Engineer: The target is an HPt domain-containing protein from a Rhodospirillaceae bacterium: MASEPGPAIDLDHLGIYTQGNRDLELELLTMFLPNAQGYVDAMAEQAEVVHDSEAWWMSAHSLKGVSLGVGAGQLAELAEAAELLRDGAAHRRQEQIAALRSALERVRRFVAELG

The starting nanobody is: EVQLVESGGGLVQPGGSLRLSCTTSTSLSNINLLGWYRQAPGKQRELVASIILSGKTAYADSMKGRFTISRDNARNTVFLEMNNLTTEDTAVYYCNALIFGGPDPGFDYWGQGTQVTVSS

Predicted structure:
């Protein structure tokens, strides 16, 4: 049983920086998206290279931090789960990448609808 | 670790002007958003002005026309020019930097603040 899912971005949290200014929200999120995509893409390459678990963890940790900062709660939770997979099986890390990509697309759609 | 140091606060009479500075320990080209925020006693911190990496600026509605944010990339410094000050502008003013990527793992950084007091 799940209640209604929250929005892809918690705009009240982002309000620490924006105070509800829509133009600033859009600018921050437009800069966030390619940075978040970069971390996910790096992790995808690292998931195929079995021996670099530190690089995997670093990318997941960074993604978690920036996601929490902008209020991307689902993405942050998935990044935290990814941190725990640093020494996990390669197929589990690849499944996590698919989940991260889906969550990032959800954020991308949210941002497109906001503007 | 990114450090931000504000300066330029002080006591000024109503109608006066003041210029705040914020010097960063990293190149401004590494910072996605620099902003000035303020907090008056008993109030929540509020946005004053911001400038993003491309140079585009944004202002809180009540500050528009009176305050100007600018930067000097060569000196790693962002400025807030404040004109036509009133007692309602009395607050601690904070510099903030948001960094989404790069080698440093942090997300946001705040300065210690500089006091602006507008009083007769």
């Amino acid at each position: 049983m799940a209640s209604e899912p929250g929005p892809a971005i918690d705009l009240d949290h982002l309000g620490i920086y924006t105070q509800g200014n829509r133009d600033l929200e859009l600018e921050l999120l437009t800069m966030f998206l390619p940075n978040a995509q970069g971390y996910v893409d790096a992790m995808a390459e690292q998931a195929e290279v079995v021996h670099d678990s530190e690089a995997w963890w670093m990318s997941a940790h960074s993604l978690k931090g920036v996601s929490l900062g902008v209020g991307a709660g689902q993405l942050a939770e998935l990044a935290e789960a990814a941190e725990l997979l640093r020494d996990g099986a390669a197929h589990r890390r690849q499944e996590q990448i698919a989940a991260l990509r889906s969550a990032l697309e959800r954020v991308r759609r949210f941002v497109a609808e906001l503007g | 670790e990114v450090q931000l140091v504000e300066s330029g606060g002080g006591l000024v009479q109503p109608g006066g002007s003041l210029r705040l500075s914020c010097t960063t320990s990293t190149s401004l080209s590494n910072i996605n958003l620099l902003g000035w925020y303020r907090q008056a006693p008993g109030k929540q911190r509020e946005l004053v002005a911001s400038i993003i990496l491309s140079g585009k600026t944004a202002y809180a509605d009540s500050m528009k026309g009176r305050f100007t944010i600018s930067r000097d990339n060569a000196r790693n410094t962002v400025f807030l020019e404040m004109n036509n000050l009133t007692t309602e502008d009395t607050a601690v003013y904070y510099c903030n930097a948001l960094i989404f990527g790069g080698p440093d793992p942090g997300f946001d950084y705040w300065g210690q603040g500089t006091q602006v007091t507008v009083s007769s």

Analyst: Every structure and outcome here is a computed prediction, with no experimental measurement behind it.

Engineer: Numbering each chain sequentially, what does L98P in the binder's CDR3 do?

Analyst: It is predicted to impair binding severely. Leu98 rests against target Tyr17 and Leu28, whereas proline reaches only Tyr17. Binder Leu33 also loses target Leu24, and binder Phe100 loses target Met31 and Phe32. Proline's short, constrained ring may disturb the surrounding hydrophobic fit. The starting design remains the baseline.

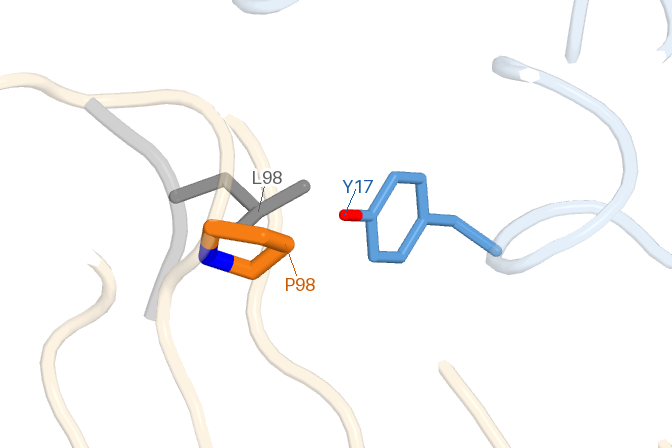
L98P beside target Tyr17, with the old side chain gray, the new one orange and target residues blue. Here and below, any dashes link polar atoms that lie close in one sampled model; the discussion ignores those that don't recur across predictions.

Engineer: What about N32Q in CDR1 with L98Y, F107V and D108Y in CDR3?

Analyst: This variant is predicted to destabilize the complex. Gln32 keeps the contact with target Met31. The new tyrosines hydrogen-bond to the target backbone, Tyr98 at Val66 and Val70, and Tyr108 at Gly69. However, target Tyr17 loses its packing with position 98 and its hydrogen bond with position 108, while Val107 has no stable contact. Those losses may outweigh the gains, though no single swap can be blamed.

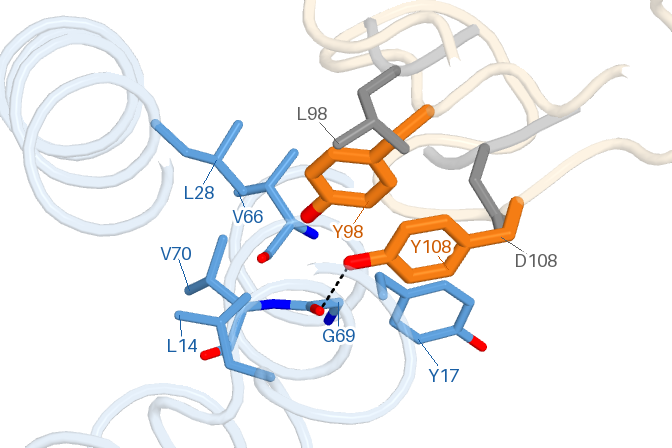
L98Y and D108Y with target Tyr17, Leu28, Val66, Gly69 and Val70.

Engineer: And F100Y, in CDR3?

Analyst: That swap is predicted to improve binding. The ring stays among target Met31, Phe32, Asn35 and Val70, adds Val66, and trades packing against Leu28 for a hydrogen bond to its backbone. The hydroxyl plausibly anchors the ring in this largely hydrophobic patch, even though binder Asp108 loses target Tyr17. Tyr100 joins the baseline.

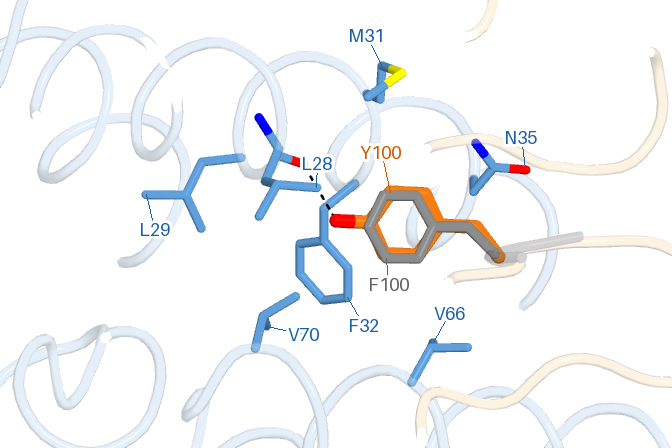
F100Y among target Leu28, Met31, Phe32, Asn35, Val66 and Val70.

Engineer: How does I52V in CDR2 fare?

Analyst: It is predicted to impair binding. Isoleucine spans target Glu27 and Met31, but valine, one carbon smaller, reaches only Glu27. Binder Asp108 regains target Tyr17, while binder Tyr100 and Pro105 lose target Tyr39 and Ser62, respectively. The longer side chain seems to cover this helix better, and Ile52 stays.

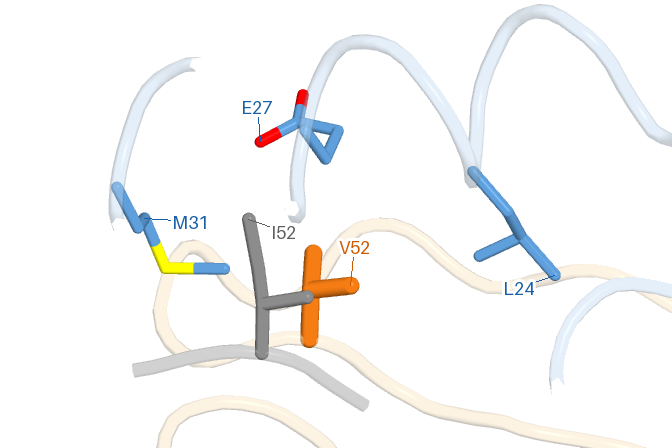
I52V beside target Leu24, Glu27 and Met31.

Engineer: What happens with N32S, L33G, S50V and F107R, across all three CDRs?

Analyst: Together they are predicted to destabilize the complex greatly. Ser32 lets go of target Met31, and Gly33 of Leu24 and Leu28. Baseline Phe107 lies against target Tyr17, Gly69 and Val70, but arginine only grazes Tyr17. Although Val50 packs against target Leu24, the binder shifts and its Tyr100 loses the bond to target Leu28. Lost hydrophobic coverage is a likely cause, but the swaps cannot be separated.

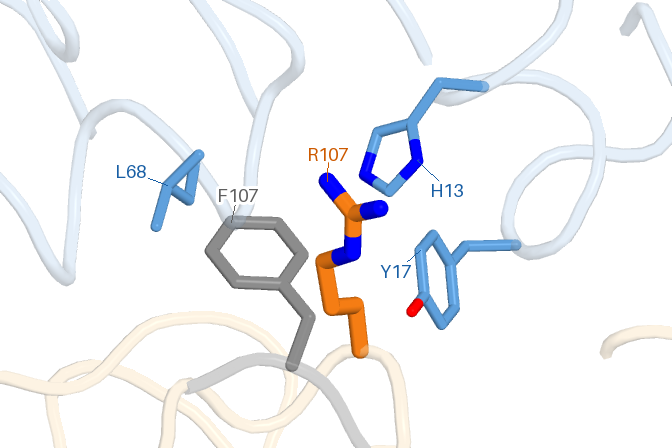
F107R with target His13, Tyr17 and Leu68.

Engineer: What does P105G do in CDR3?

Analyst: It is predicted to stabilize the complex. Proline sits against target Ser62, while glycine only brushes His61 and Gly65. The gains lie nearby: the backbone of binder Asp104 bonds to target His61, and binder Asp108 recovers target Tyr17, although Tyr100 loses its backbone bond to target Tyr39. Glycine's flexibility may let the loop settle more comfortably. Gly105 is carried forward.

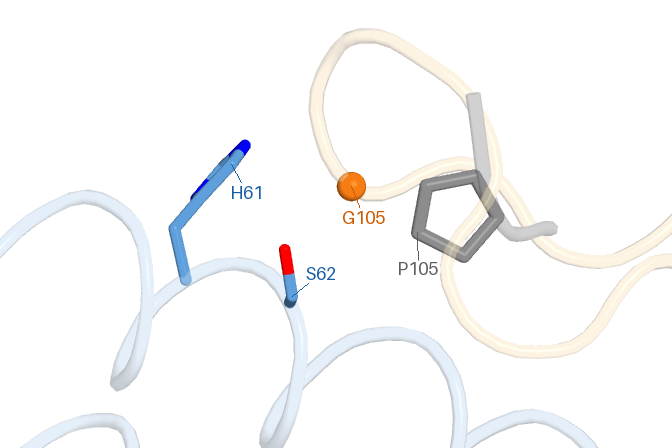
P105G near target His61 and Ser62.

Engineer: And P103R, in the same loop?

Analyst: Predicted binding is essentially unchanged. Proline has no lasting target contact, and arginine merely skims target Met58 and His61, while binder Tyr100 loses target Val70. The baseline keeps proline.

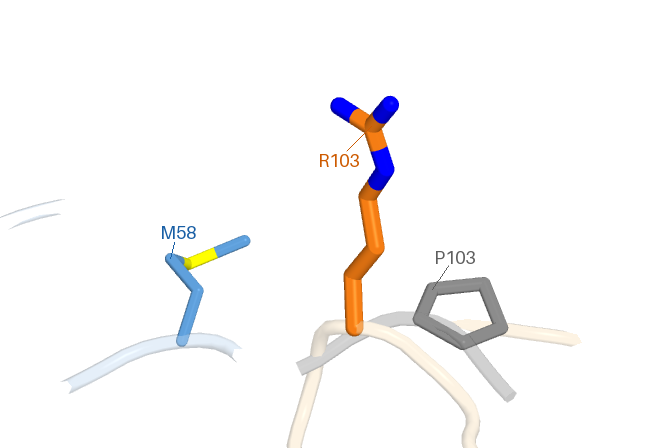
P103R near target Met58.

Engineer: How about G105S?

Analyst: This swap is predicted to impair binding sharply. Serine lightly touches target Tyr39, Ser62 and Val66 instead of His61 and Gly65. Binder Asn96 and Phe107 gain contacts with target Tyr17, and binder Gly102 with Tyr39, but the Asp104 and Asp108 bonds that arrived with glycine disappear. A side chain here may favor a less suitable loop shape.

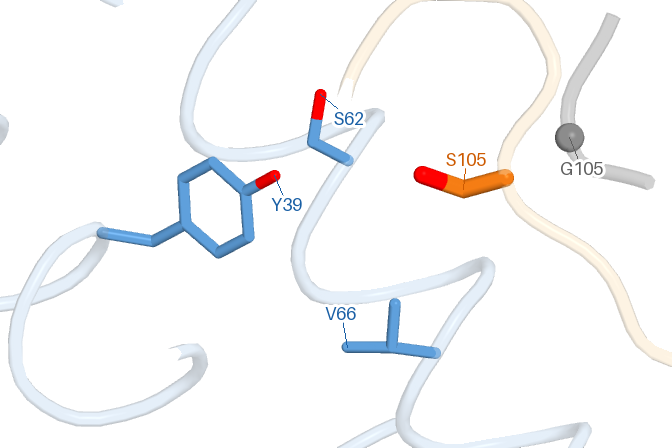
G105S with target Tyr39, Ser62 and Val66.

Engineer: Suppose G105S comes with Y100F and the CDR2 swaps I52G and K56N?

Analyst: The combination is predicted to destabilize the complex. Gly52 gives up target Met31, Asn56 replaces a salt bridge to target Glu27 with a hydrogen bond, and Phe100 lacks the hydroxyl that bonds to target Leu28. Ser105 bonds to target Tyr39 and other contacts form as the binder moves, but its framework residues Tyr37 and Leu47 lose their bonds to target Tyr17 and Gln19. None of these swaps is kept.

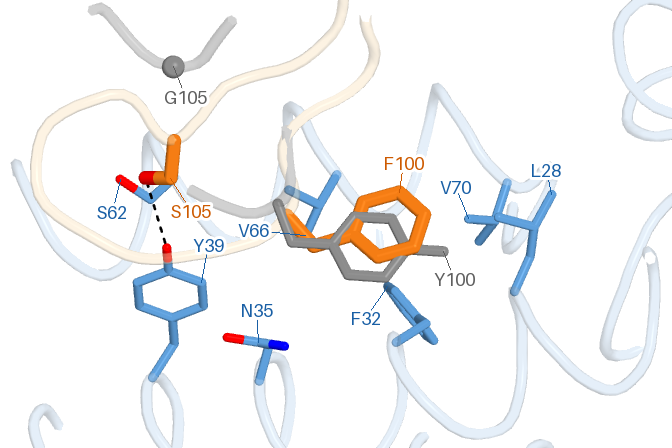
Y100F and G105S with target Leu28, Phe32, Asn35, Tyr39 and Ser62.

Engineer: What does L98M do?

Analyst: It is predicted to impair binding markedly. Methionine touches target Tyr17 and Leu28 just as leucine does, and the only loss is binder Asp104's backbone bond to target His61. The contacts do not readily explain so large an effect, though branched leucine may fit more snugly than flexible methionine.

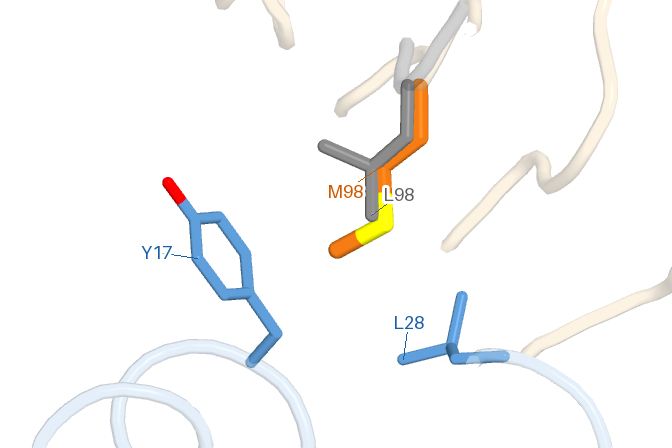
L98M beside target Tyr17 and Leu28.

Engineer: And F107Q?

Analyst: Glutamine there is predicted to destabilize the complex severely. The variant cannot be placed reliably on the target, so its contacts are unknown. Phe107 covers target Tyr17, Gly69 and Val70, a surface that probably suits an aromatic ring better than a polar amide.

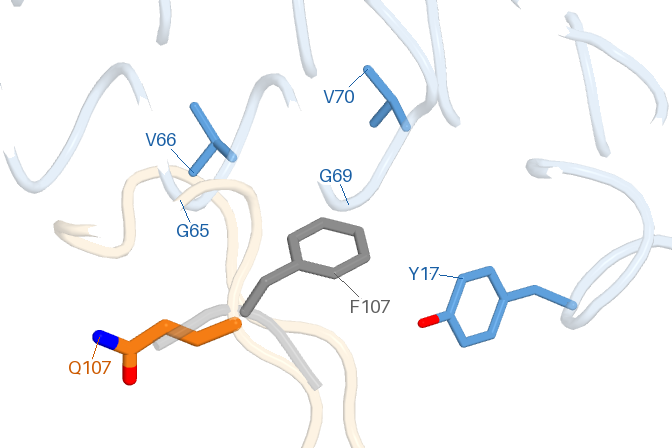
F107Q overlaid on the baseline pose, with target Tyr17, Val66, Gly69 and Val70.

Engineer: What about G101L in CDR3?

Analyst: It is predicted to impair binding greatly. Glycine grazes target Tyr39 and Val66, and leucine makes similarly faint contact with Asn35 and Tyr39. Binder Leu47 also loses its backbone bond to target Gln19. The added bulk finds little to pack against and may strain the loop, but the contacts leave the cause uncertain.

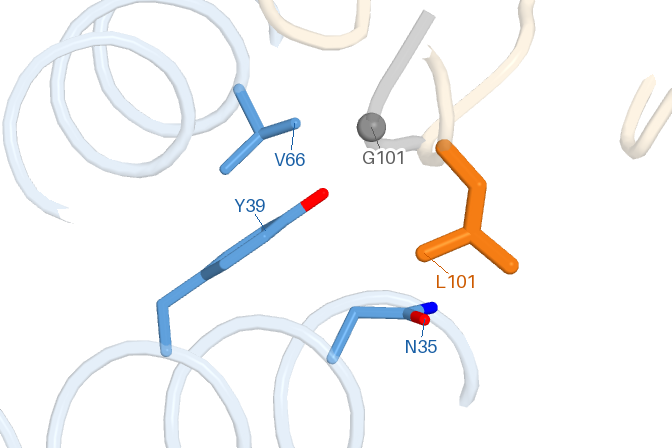
G101L near target Asn35, Tyr39 and Val66.

Engineer: How does S54G in CDR2 fare with G101S, P103R and D104S in CDR3?

Analyst: This set is predicted to improve binding. Arg103 hydrogen-bonds to target Ser59, and binder Tyr100 regains its backbone bond to target Tyr39. Ser104 loses the bond to target His61, Ser101 makes only glancing contact, and position 54 has no persistent contact before or after. P103R alone made little difference, so the benefit seems to require at least one of its companions. All four enter the baseline.

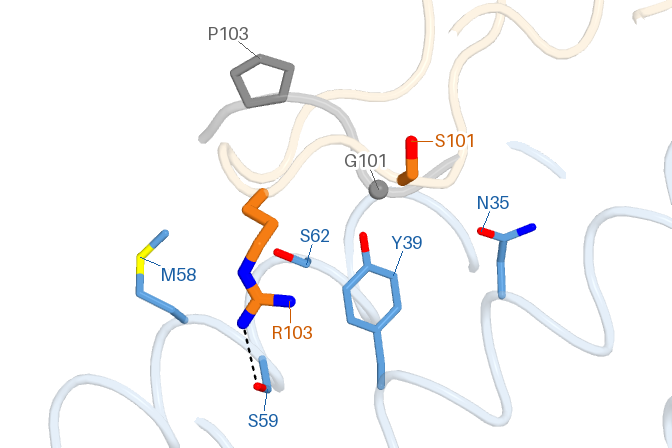
P103R and G101S with target Asn35, Tyr39, Met58, Ser59 and Ser62.

Engineer: What about L33S, L98P, Y100G and G105S?

Analyst: They are predicted to destabilize the complex drastically, and no dependable binding arrangement emerges. The swaps remove the leucines covering target Tyr17, Leu24 and Leu28, along with the ring that meets Met31, Phe32 and Val70. That probably strips away much of the hydrophobic core. L98P and G105S were also each unfavorable alone.

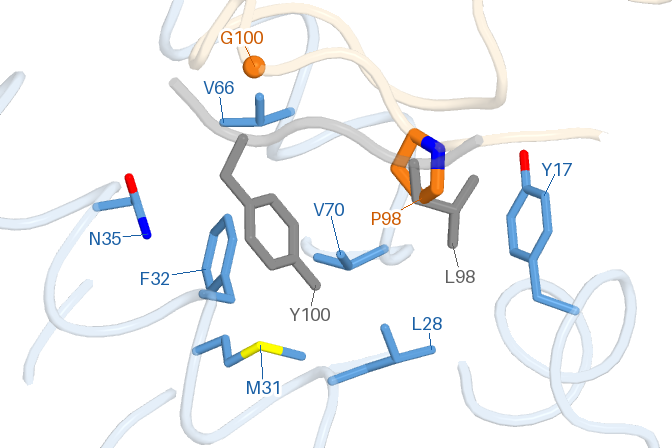
Y100G and L98P overlaid on the baseline pose, with target Tyr17, Leu28, Met31, Phe32 and Val70.

Engineer: And R103Y?

Analyst: The predicted stability of the complex stays about the same. Tyrosine exchanges arginine's hydrogen bond to target Ser59 for packing against Ser59 and Tyr39, plus a backbone bond to Tyr39. Binder Ser104 adds a backbone bond to target Ser62. The trade appears even, and Arg103 stays.

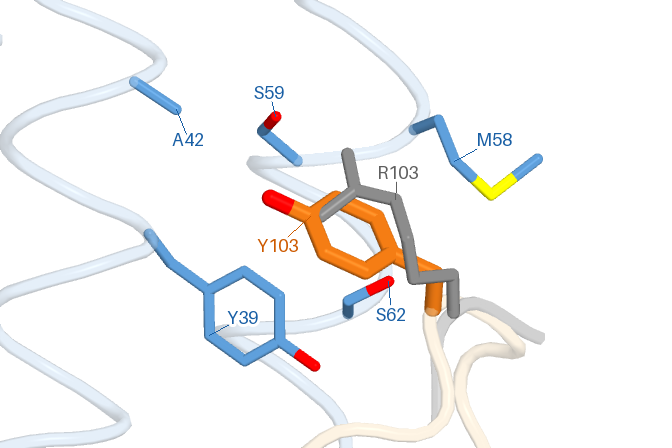
R103Y with target Tyr39, Ala42, Met58, Ser59 and Ser62.

Engineer: What do K56R, Y100F, S101G and G105P do together?

Analyst: This variant is predicted to impair binding heavily. Lys56 forms salt bridges with target Asp23 and Glu27, whereas arginine keeps only Glu27. Phe100 loses the bond to target Leu28, Pro105 has no consistent contact, and position 101 remains marginal. Two individually favorable swaps are undone here, so the result cannot be pinned on K56R.

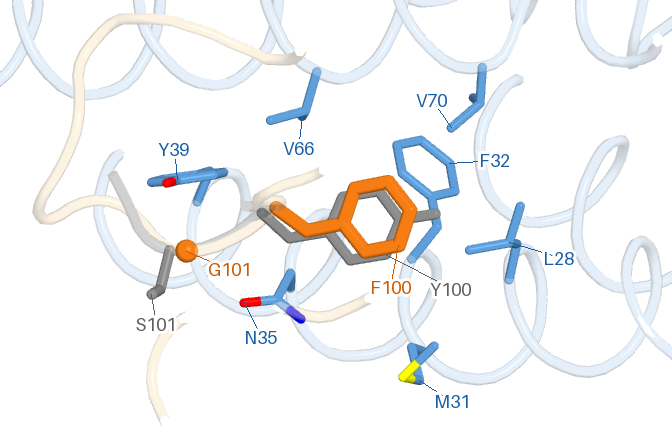
Y100F and S101G among target Leu28, Met31, Phe32, Asn35 and Tyr39.

Engineer: How about D108N in CDR3?

Analyst: It is predicted to destabilize the complex strongly. Both aspartate and asparagine pack against target Tyr17 and hydrogen-bond to it, so the contacts offer no explanation. The charged carboxylate might be the better hydrogen-bond acceptor, or might help hold the loop's shape.

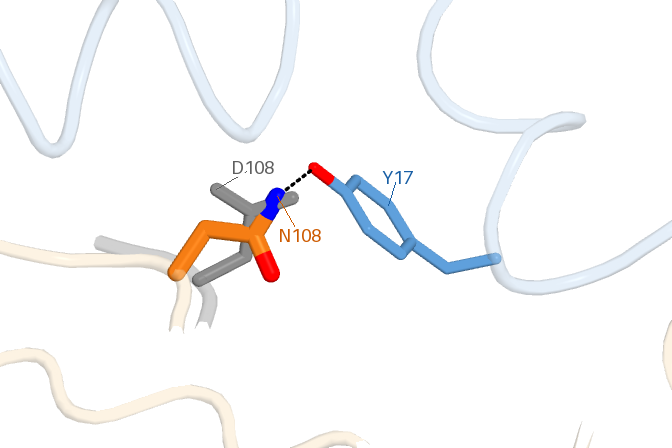
D108N beside target Tyr17.

Engineer: And G105S on the current baseline?

Analyst: Serine is again predicted to impair binding severely. It packs against target His61, where glycine only brushes His61, Ser62 and Gly65. Since both serine and proline fare worse than glycine, backbone freedom probably matters more here than direct contact.

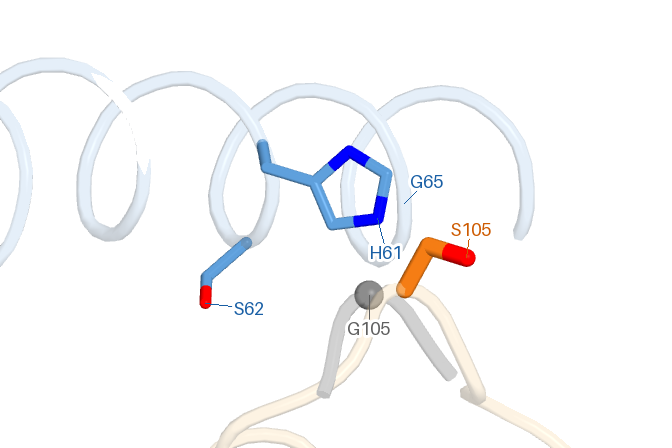
G105S with target His61, Ser62 and Gly65.

Engineer: Which design comes out best overall?

Analyst: The baseline carrying S54G, F100Y, G101S, P103R, D104S and P105G is predicted to improve binding greatly over the start, with a confidently modelled interface: EVQLVESGGGLVQPGGSLRLSCTTSTSLSNINLLGWYRQAPGKQRELVASIILGGKTAYADSMKGRFTISRDNARNTVFLEMNNLTTEDTAVYYCNALIYSGRSGGFDYWGQGTQVTVSS

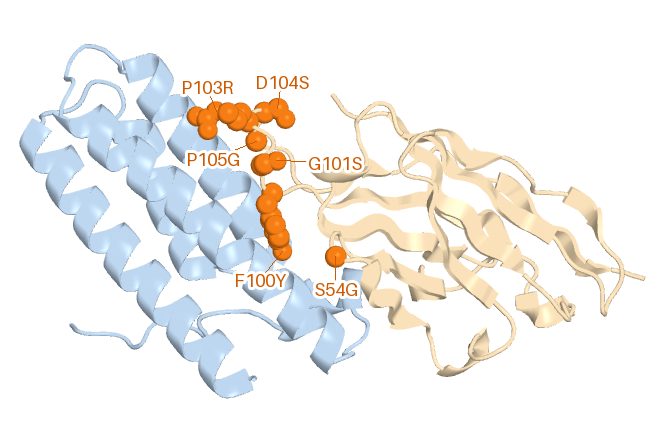
The final complex, with the target pale blue, the binder pale orange and side chains that differ from the start as orange spheres.

Engineer: What does this target want from a binder?

Analyst: The predictions favor hydrophobic coverage of its helices, secured by hydrogen bonds. Binder Tyr100 supplies both, with its ring against target Met31, Phe32, Val66 and Val70 and its hydroxyl at the Leu28 backbone. Around target Tyr17, they favor leucine at binder position 98, phenylalanine at 107 and aspartate at 108, while isoleucine at 52 spans target Glu27 and Met31.

Binder Asn32 and Leu33 add packing, and Lys56 pairs with target Asp23 and Glu27, though these positions change only in combinations. Framework Tyr37 and Leu47, never varied, meet target Tyr17 and Gln19. In CDR3, glycine is favored at 105, while 103 accepts quite different side chains.

The predictions argue against leucine's bulk at 101, polar replacements at 107 and trimming the hydrophobic core. Even conservative swaps at 52, 98 and 108 are expected to weaken binding, sometimes with the residue's own contacts intact.